# Substitutions in a minibinder against an IrrE N-terminal-like protein

The target is an IrrE N-terminal-like domain-containing protein from Pseudomonadota.

Target sequence: MTSREYNRIEGPAKKILERYLAEYPVKLGQLAKELGVSIKVSSMSTGVSGQIMKEDGNYTIRVNRHEARERQRFTIAHELSHFFLHKAVIDSSPDGIKDNVLYRSGEPERIEYEANRLAADIVMPMALVEQVLRDEFGGVVTEATIESLAARFQVSKAAMEIRLSTFAEA

Starting minibinder, the first parent: MPAWEKDFEKLKKFVNELVKKNPKIKRPAEVFLKRFRESLREGKLEEAIEWYLSFAYATMKDEEDAKKFRSLFEEIIK

Computed backbone of the complex, before any changes:
Amino acid sequence: MTSREYNRIEGPAKKILERYLAEYPVKLGQLAKELGVSIKVSSMSTGVSGQIMKEDGNYTIRVNRHEARERQRFTIAHELSHFFLHKAVIDSSPDGIKDNVLYRSGEPERIEYEANRLAADIVMPMALVEQVLRDEFGGVVTEATIESLAARFQVSKAAMEIRLSTFAEA
Amino acid sequence: MPAWEKDFEKLKKFVNELVKKNPKIKRPAEVFLKRFRESLREGKLEEAIEWYLSFAYATMKDEEDAKKFRSLFEEIIK
């Protein structure tokens, strides 16, 4: 686990996160609950994929009900990444942080691509993915390996194939 | 076959330029270019979008590169 964003997380929140990244699928609902973060599924404006904001002293993540399940999981991880990295930004804005539709990745804000990178580390922890690949598949990436790992981690096949290709060349 | 192939070649050229700037993304770029093109050929738009997002999330670190990549993607699927 070596991303710059992951290494920026400190203190009790880091210890909580570490426990959840030890097992797959990463239980985002339980993770959020232990962090004191509520998750609500709602219909949201066109172009909004998710939001995190502080309401009455509590942090709430909203995800768009119209997205596929794997996309919703990534959105939850993305908003939790804002909780870990950008809490001051959330606290200072009446509407917190609203995030654009996932089809429009590459928004021109540094905090968004920081949140994307950490979200990938949360839903597909590098150490755990590498361990399962090595221990159960001999370190060999095939279509069957990709499908199995994507199902176990509850992410898209595309996300898992990209993830597997990055640490093989790192 | 499809009108998108000309636009795909522009996107491929840009991705190859990204690889020159950051050789660490060579394998993800090869995977993306192959799978994205396959998805387009097969008319599987939702899969093509997922490949775009997955590659962008993993590799885009520069605001100008991310904007250019999105623009090229949008031309292909419009």
């Amino acid at each position: 686990m070596t991303s710059r964003e992951y290494n920026r997380i400190e203190g009790p929140a880091k210890k909580i996160l570490e426990r959840y990244l030890a097992e797959y699928p990463v239980k985002l609902g339980q993770l959020a609950k232990e962090l004191g973060v509520s998750i609500k599924v709602s219909s949201m404006s066109t172009g909004v994929s998710g939001q995190i904001m502080k309401e009455d002293g509590n942090y709430t993540i909203r995800v768009n009900r119209h997205e596929a399940r794997e996309r919703q999981r990534f959105t939850i991880a993305h908003e939790l990444s804002h909780f870990f990295l950008h809490k001051a930004v959330i606290d200072s804005s009446p509407d917190g942080i609203k995030d654009n539709v996932l089809y429009r990745s590459g928004e021109p804000e540094r905090i968004e691509y920081e949140a994307n990178r950490l979200a990938a580390d949360i839903v597909m922890p590098m150490a755990l993915v590498e361990q399962v690949l090595r221990d159960e598949f001999g370190g060999v990436v095939t279509e069957a390996t990709i499908e199995s790992l994507a199902a176990r981690f509850q992410v898209s096949k595309a996300a898992m194939e990209i993830r597997l290709s990055t640490f093989a060349e790192a | 076959m499809p009108a998108w192939e000309k636009d795909f070649e522009k996107l491929k050229k840009f991705v190859n330029e990204l690889v020159k700037k950051n050789p660490k993304i060579k394998r993800p770029a090869e995977v993306f270019l192959k799978r994205f093109r396959e998805s387009l050929r097969e008319g599987k738009l939702e899969e093509a979008i997922e490949w775009y997002l997955s590659f962008a999330y993993a590799t885009m670190k520069d605001e100008e590169d991310a904007k250019k990549f999105r623009s090229l993607f949008e031309e292909i699927i419009k």

Every structure and binding effect below is computed, not measured, and could be wrong.

## Trial 1: P28V + R35N + E46K + E63I

Is it true, as a colleague thinks, that this variant binds the target more poorly than the parent?

Yes, the colleague is probably right: binding is predicted to be weaker, and the parent stays. On binder helix 2, R35 forms salt bridges with target E143 and E161, while N35 only grazes E161. Asparagine has no charge to offer those two acids, which may be part of the loss. V28 keeps P28's contact with target S165 and adds I162. On helices 3 and 4, K46 touches nothing, as E46 did, and I63 stays at the margin. The whole pose also shifts, so no single substitution can be blamed.

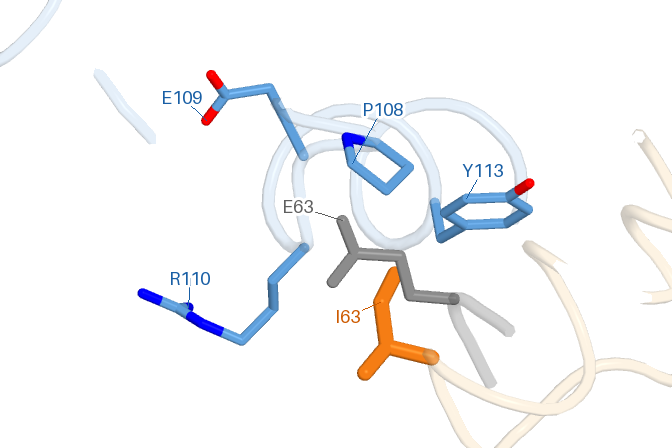
E63I on the binder, old side chain gray and new one orange, with target residues P108, E109, R110 and Y113 in blue. Throughout, dashed lines are the polar contacts of just the one model drawn; some don't hold up in repeat predictions, and the text doesn't count them.

## Trial 2: F32W + E50A + L53E + A56M

Do these four substitutions improve complementarity at the interface with the target?

No, predicted binding worsens by a wide margin, and the parent stays. In the parent, helix 3 places E50 in a salt bridge with target R71 and a hydrogen bond with S156, while L53 packs against L102. F32 makes only slight contact with I162, and A56 makes none. The variant gives no trustworthy pose, so its new contacts can't be read. Alanine can't replace E50's negative charge opposite R71, a plausible contributor, but the four changes aren't separated.

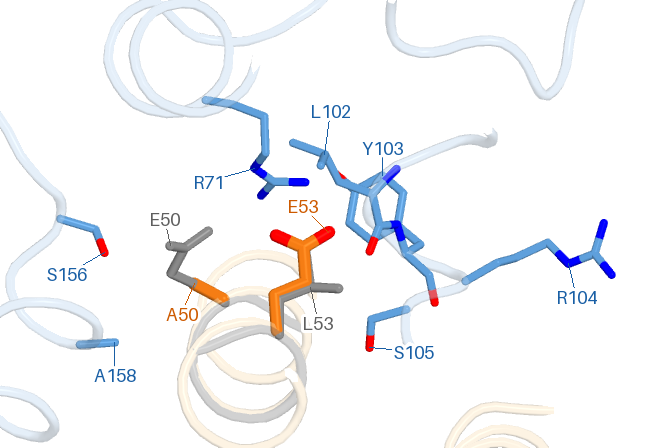
L53E and E50A, with the variant laid onto the earlier design's pose, near target R71, L102, Y103, R104, S105, S156 and A158.

## Trial 3: A58Q + M60G + K67R

Does this combination do anything to binding at all?

Yes, it is predicted to strengthen it, and all three substitutions carry forward into a new parent. A58, on helix 3, only brushes target I162. Q58 packs against M124, I162 and R163, and its side chain hydrogen-bonds to the backbone of A159 and R163 and to R163 itself. In the following loop, G60 makes a hydrogen bond to R117 through its own backbone. On helix 4, R67 gains packing on P108. Glutamine is longer and more polar than alanine, which probably helps, though the trial doesn't isolate it.

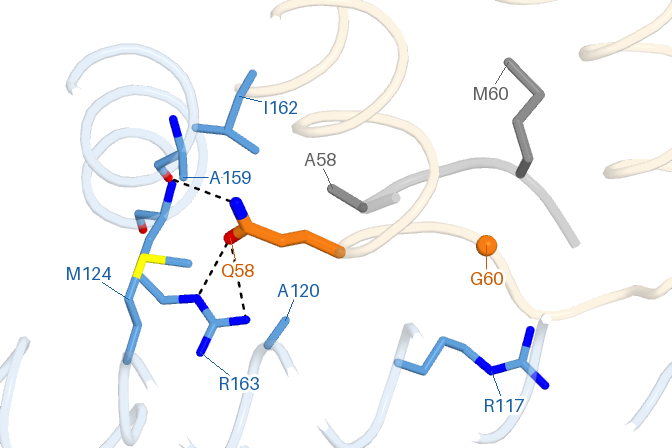
A58Q and M60G on the binder, with target residues R117, A120, M124, A159, I162 and R163.

## Trial 4: W51Y + S54A + R67K + R70E

A colleague expects this variant to bind more poorly than the parent. Is that so?

No, the prediction is comparable binding, and the parent is kept. On helix 3, Y51 loses W51's packing on target I162 but gains a hydrogen bond to E161. A54 gives up S54's hydrogen bond to the backbone of A159 and packs on A158 and I162. On helix 4, E70 loses R70's contacts with Y103 and P108, and K67 no longer packs on P108. The new tyrosine hydroxyl may offset some of these losses.

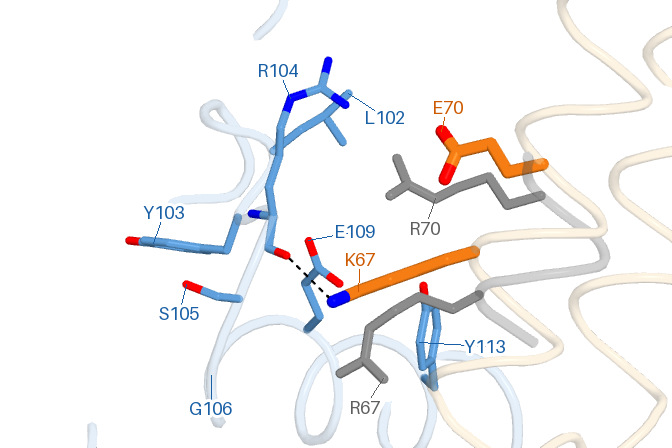
R70E and R67K on the binder, with target residues L102, Y103, R104, S105, G106, E109 and Y113.

## Trial 5: W51Y + Y57S + K61G + R70K

Does this set improve complementarity at the interface?

No, binding is predicted to be about unchanged, so the parent remains. Y51 keeps all of W51's packing, on target A158, E161 and I162, and adds a hydrogen bond to E161. Also on helix 3, S57 holds on to N116 but loses F74, as expected for a much smaller side chain. In the loop, the backbone hydrogen bond from position 61 moves from R4 to R117, while G60 loses its own bond to R117. K70 keeps the hydrogen bond to the backbone of Y103 but not the packing.

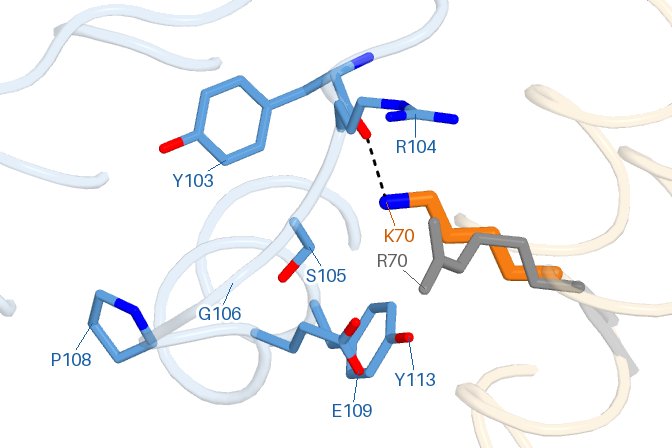
R70K on the binder, with target residues Y103, R104, S105, G106, P108, E109 and Y113.

## Trial 6: R27Y + P28M + V31I

Do these helix 2 substitutions do anything to binding at all?

Yes, they are predicted to weaken it, and the parent stays. Y27 barely reaches target S165, on which R27 packs. M28 trades S165 for I162 and keeps T166. I31 repeats V31's contacts with E161 and I162, as its similar size and greasiness would suggest. Elsewhere, binder F55 loses I162 and G60 loses its backbone hydrogen bond to R117. These are modest changes, and they don't fully explain the result.

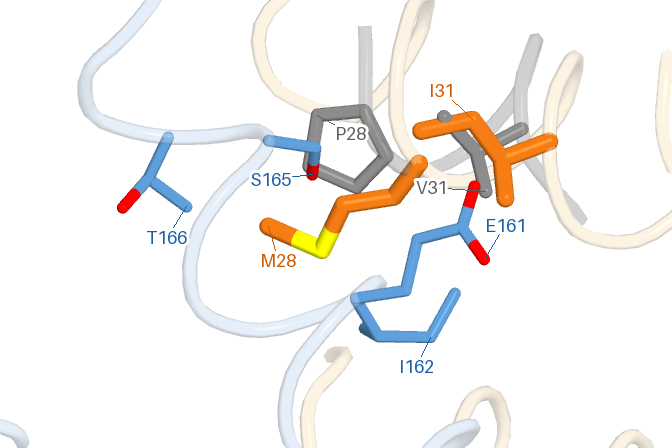
V31I and P28M on the binder, with target residues E161, I162, S165 and T166.

## Trial 7: W51F + Q58H + R67E

Is the colleague right who says this variant binds the target less well than the parent?

Not according to the prediction, which calls binding comparable; the parent is retained. F51 packs on the same target residues as W51: A158, E161 and I162. Both side chains are aromatic, which probably explains the easy exchange. H58 loses Q58's hydrogen bonds and most of its packing, keeping only a light touch on I162. E67 moves from P108 to E109, a fellow acid. Binder R35, S54 and Y57 each gain a contact, but whether these balance the losses is unclear.

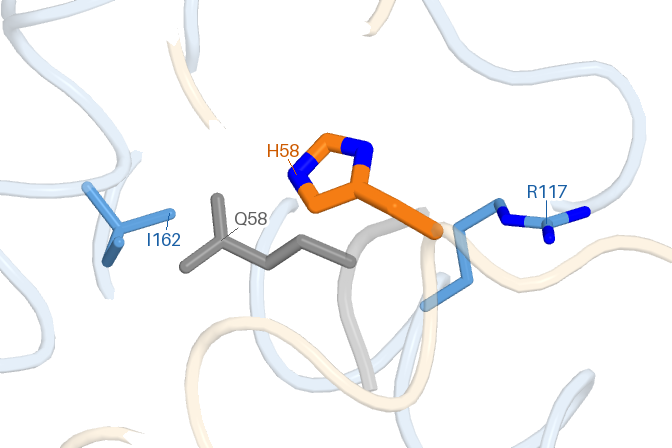
Q58H, with the old binder laid onto the new pose, near target residues R117 and I162.

## Trial 8: Q58A + G60M + K61G

Does this variant fit the target's surface better than the parent does?

No, predicted binding worsens, and the parent stays. A58 drops the hydrogen bonds to target A159 and R163, along with nearly all the packing. Alanine is too short and nonpolar to replace them, a likely contributor, although H58 lost similar contacts in trial 7 without a predicted net cost. M60 gains packing on Y113 and keeps the backbone hydrogen bond to R117. G61 loses K61's backbone hydrogen bond to R4.

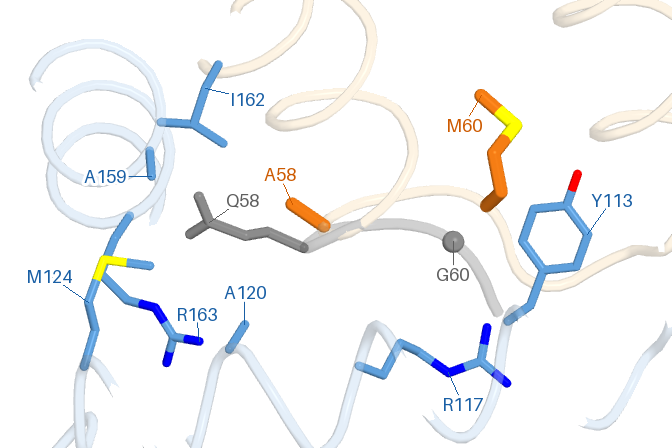
Q58A and G60M on the binder, with target residues Y113, R117, A120, M124, A159, I162 and R163.

## Trial 9: W51Y + L53E + Y57N + K61L

Do these four substitutions do anything to binding?

Yes, they are predicted to strengthen it, and all four carry forward into a new parent. L53 only skims target R71 and V101, whereas E53 forms a salt bridge with R71. That opposite charge probably suits the site, though E50 loses its own salt bridge with R71 and its hydrogen bond to S156. Y51 keeps W51's packing and adds a hydrogen bond to E161. N57 keeps N116 but gives up F74, and L61 makes a backbone hydrogen bond to R117 in place of R4. The gain belongs to the set, not to any one member.

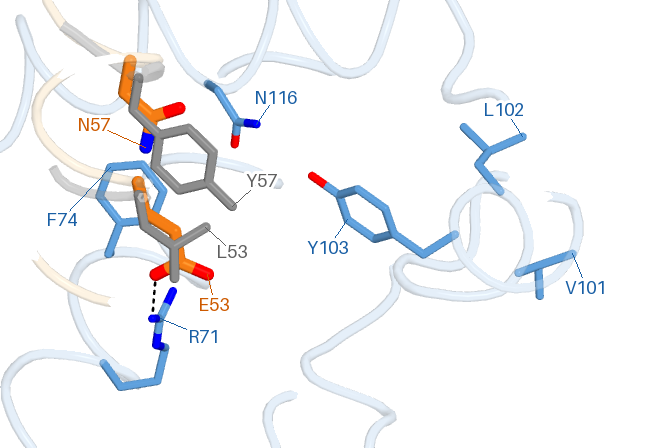
Y57N and L53E on the binder, with target residues R71, F74, V101, L102, Y103 and N116.

## Trial 10: R35K + Y51V + S54F + G60Q

Would you agree with a colleague that this variant binds more poorly than the parent?

Yes, and by a large margin in the prediction; the parent stays. K35 keeps the salt bridge to target E161 but loses the one to E143. V51 only grazes A158 and I162 and has lost the hydrogen bond to E161; valine is smaller than tyrosine and has no hydroxyl, which may matter here. F54 packs widely, on F74, A120, M124, A159 and I162, yet loses S54's hydrogen bond to the backbone of A159. Q60 reaches S3. The pose shifts as well, so the damage can't be assigned.

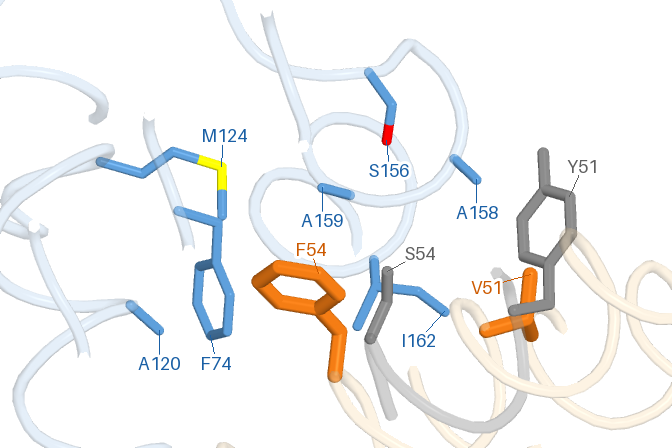
S54F and Y51V on the binder, with target residues F74, A120, M124, S156, A158, A159 and I162.

## Trial 11: K24R + S54P + Q58F

Does this trio improve complementarity with the target?

No, predicted binding becomes far worse, and the parent remains. P54 still packs on target A158, A159 and I162 but loses S54's hydrogen bond. F58 packs only on T166, abandoning Q58's hydrogen bonds to A159 and R163. In an early loop, R24 gains contact with M1. Proline generally sits badly within a helix, so S54P may do harm beyond its lost contact, but no variant tests it alone.

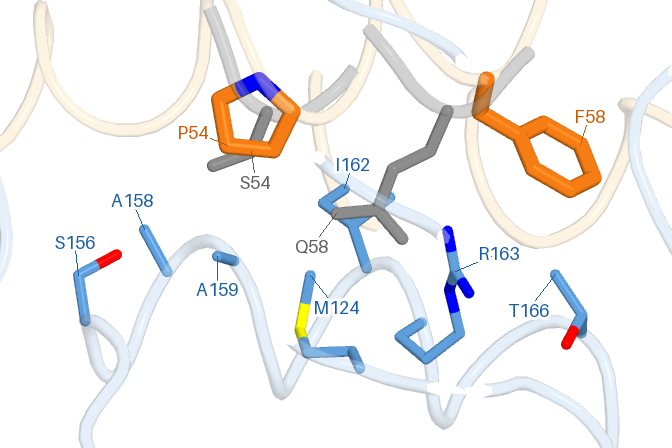
Q58F and S54P on the binder, with target residues M124, S156, A158, A159, I162, R163 and T166.

## Trial 12: R27G + D62S + F69L + R70K

Does this variant change binding at all?

Not really; it is predicted to be neutral, and the parent stays. G27 loses R27's packing on target S165. K70 gives up Y103, P108 and the hydrogen bond to the backbone of G106, leaving a faint touch on Y113. S62 barely meets R4, and position 69 contacts nothing before or after. Meanwhile binder R67 gains a salt bridge with E109, and this pairing of opposite charges may compensate.

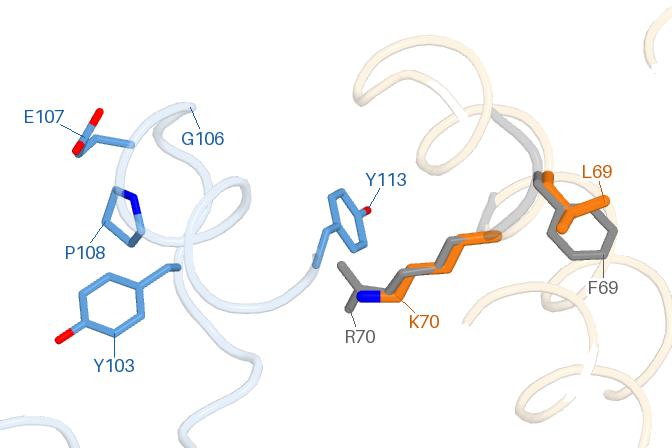
R70K and F69L on the binder, with target residues Y103, G106, E107, P108 and Y113.

## Trial 13: P28M + S54A + R70H

A colleague suspects that this variant binds more weakly than the parent. Does the prediction agree?

No, it puts binding at about the same level, and the parent is kept. H70 preserves all of R70's listed contacts: packing on target Y103 and P108, and a hydrogen bond to the backbone of G106. Histidine is also polar, which fits that bond. M28 exchanges S165 for I162 and T166. A54 loses the hydrogen bond to A159 but packs on A158 and I162, while Y51 loses I162.

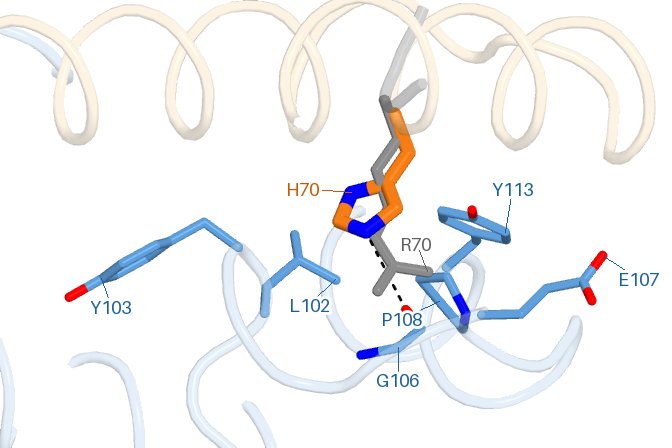
R70H on the binder, with target residues L102, Y103, G106, E107, P108 and Y113.

## Trial 14: P28Y + E53G + N57F

Is the interface more complementary with these substitutions?

No, binding is predicted to worsen, and the parent stays. G53 has no side chain to carry a charge, so the salt bridge with target R71 disappears, a likely part of the cost. E50 regains its hydrogen bond to S156 but not its salt bridge with R71. Y28 reaches I162 and T166 instead of S165, and F57 adds F74 while keeping N116. The added aromatic contacts evidently don't rescue the variant.

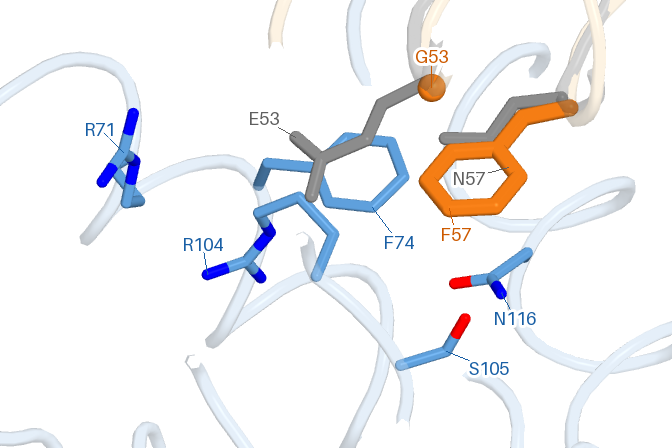
N57F and E53G on the binder, with target residues R71, F74, R104, S105 and N116.

## Trial 15: N22H + S54A + R70K

Do these substitutions have any effect on binding?

Little, if the prediction holds: it is neutral, and the parent stays. Position 22, in a loop, touches nothing before or after. A54 again swaps the hydrogen bond to target A159 for packing on A158, keeping I162. K70 loses Y103, P108 and G106, while binder R67 gains a salt bridge with E109, whose opposite charge may make up the difference.

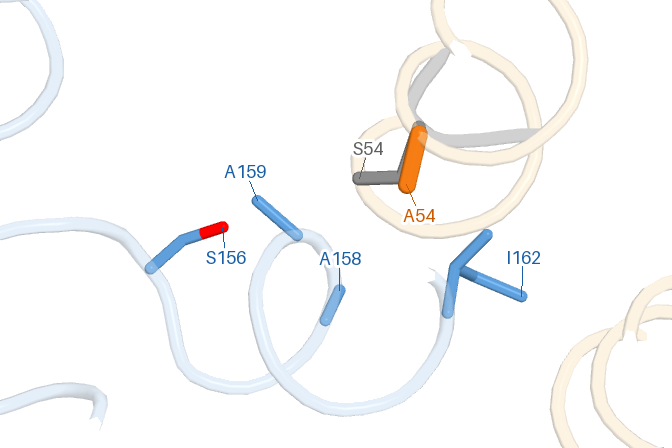
S54A on the binder, with target residues S156, A158, A159 and I162.

## What this target wants from a binder

The overall best is the trial 9 design, predicted to bind far better than the start. It carries W51Y, L53E, Y57N, A58Q, M60G, K61L and K67R.

Final sequence: MPAWEKDFEKLKKFVNELVKKNPKIKRPAEVFLKRFRESLREGKLEEAIEYYESFANQTGLDEEDARKFRSLFEEIIK

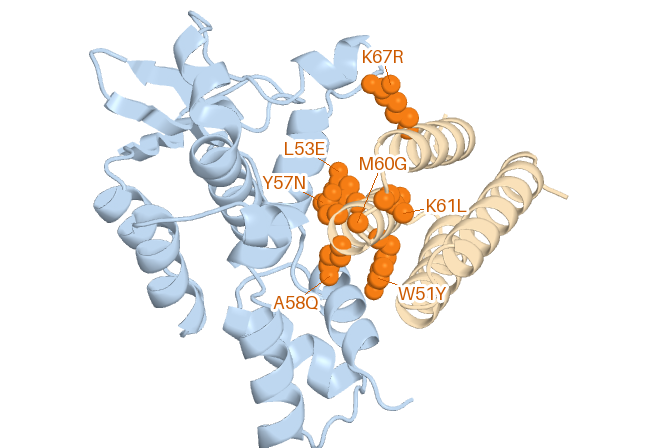
The whole final complex, target pale blue and binder pale orange, with side chains that differ from the start as orange spheres.

The predictions favor a helix 3 that carries most of the interface. Position 51 suits an aromatic side chain: W, Y and F are all tolerated beside target A158, E161 and I162, while valine appears only in a far weaker mixture. Position 54 suits something small. Alanine is neutral in three mixed trials despite losing a hydrogen bond, whereas phenylalanine and proline appear only in steep losses. Position 58 makes its richest contacts as glutamine, though histidine passes in a neutral mixture. An acid facing target R71, from position 50 or 53, also looks worthwhile.

On helix 2, a positive charge at position 35 suits target E143 and E161, and arginine reaches both. Position 70 on helix 4 is forgiving: K, H and even E appear in neutral mixtures. In the loop, the binder's backbone supplies the hydrogen bond to R117, so side chains at 60 and 61 seem less decisive.

The things to avoid are removing the charges that face R71 or the E143 and E161 pair, shrinking position 51 to valine, and putting bulk or proline at 54. Since these changes were always tested in company, each remains a lead, not a rule.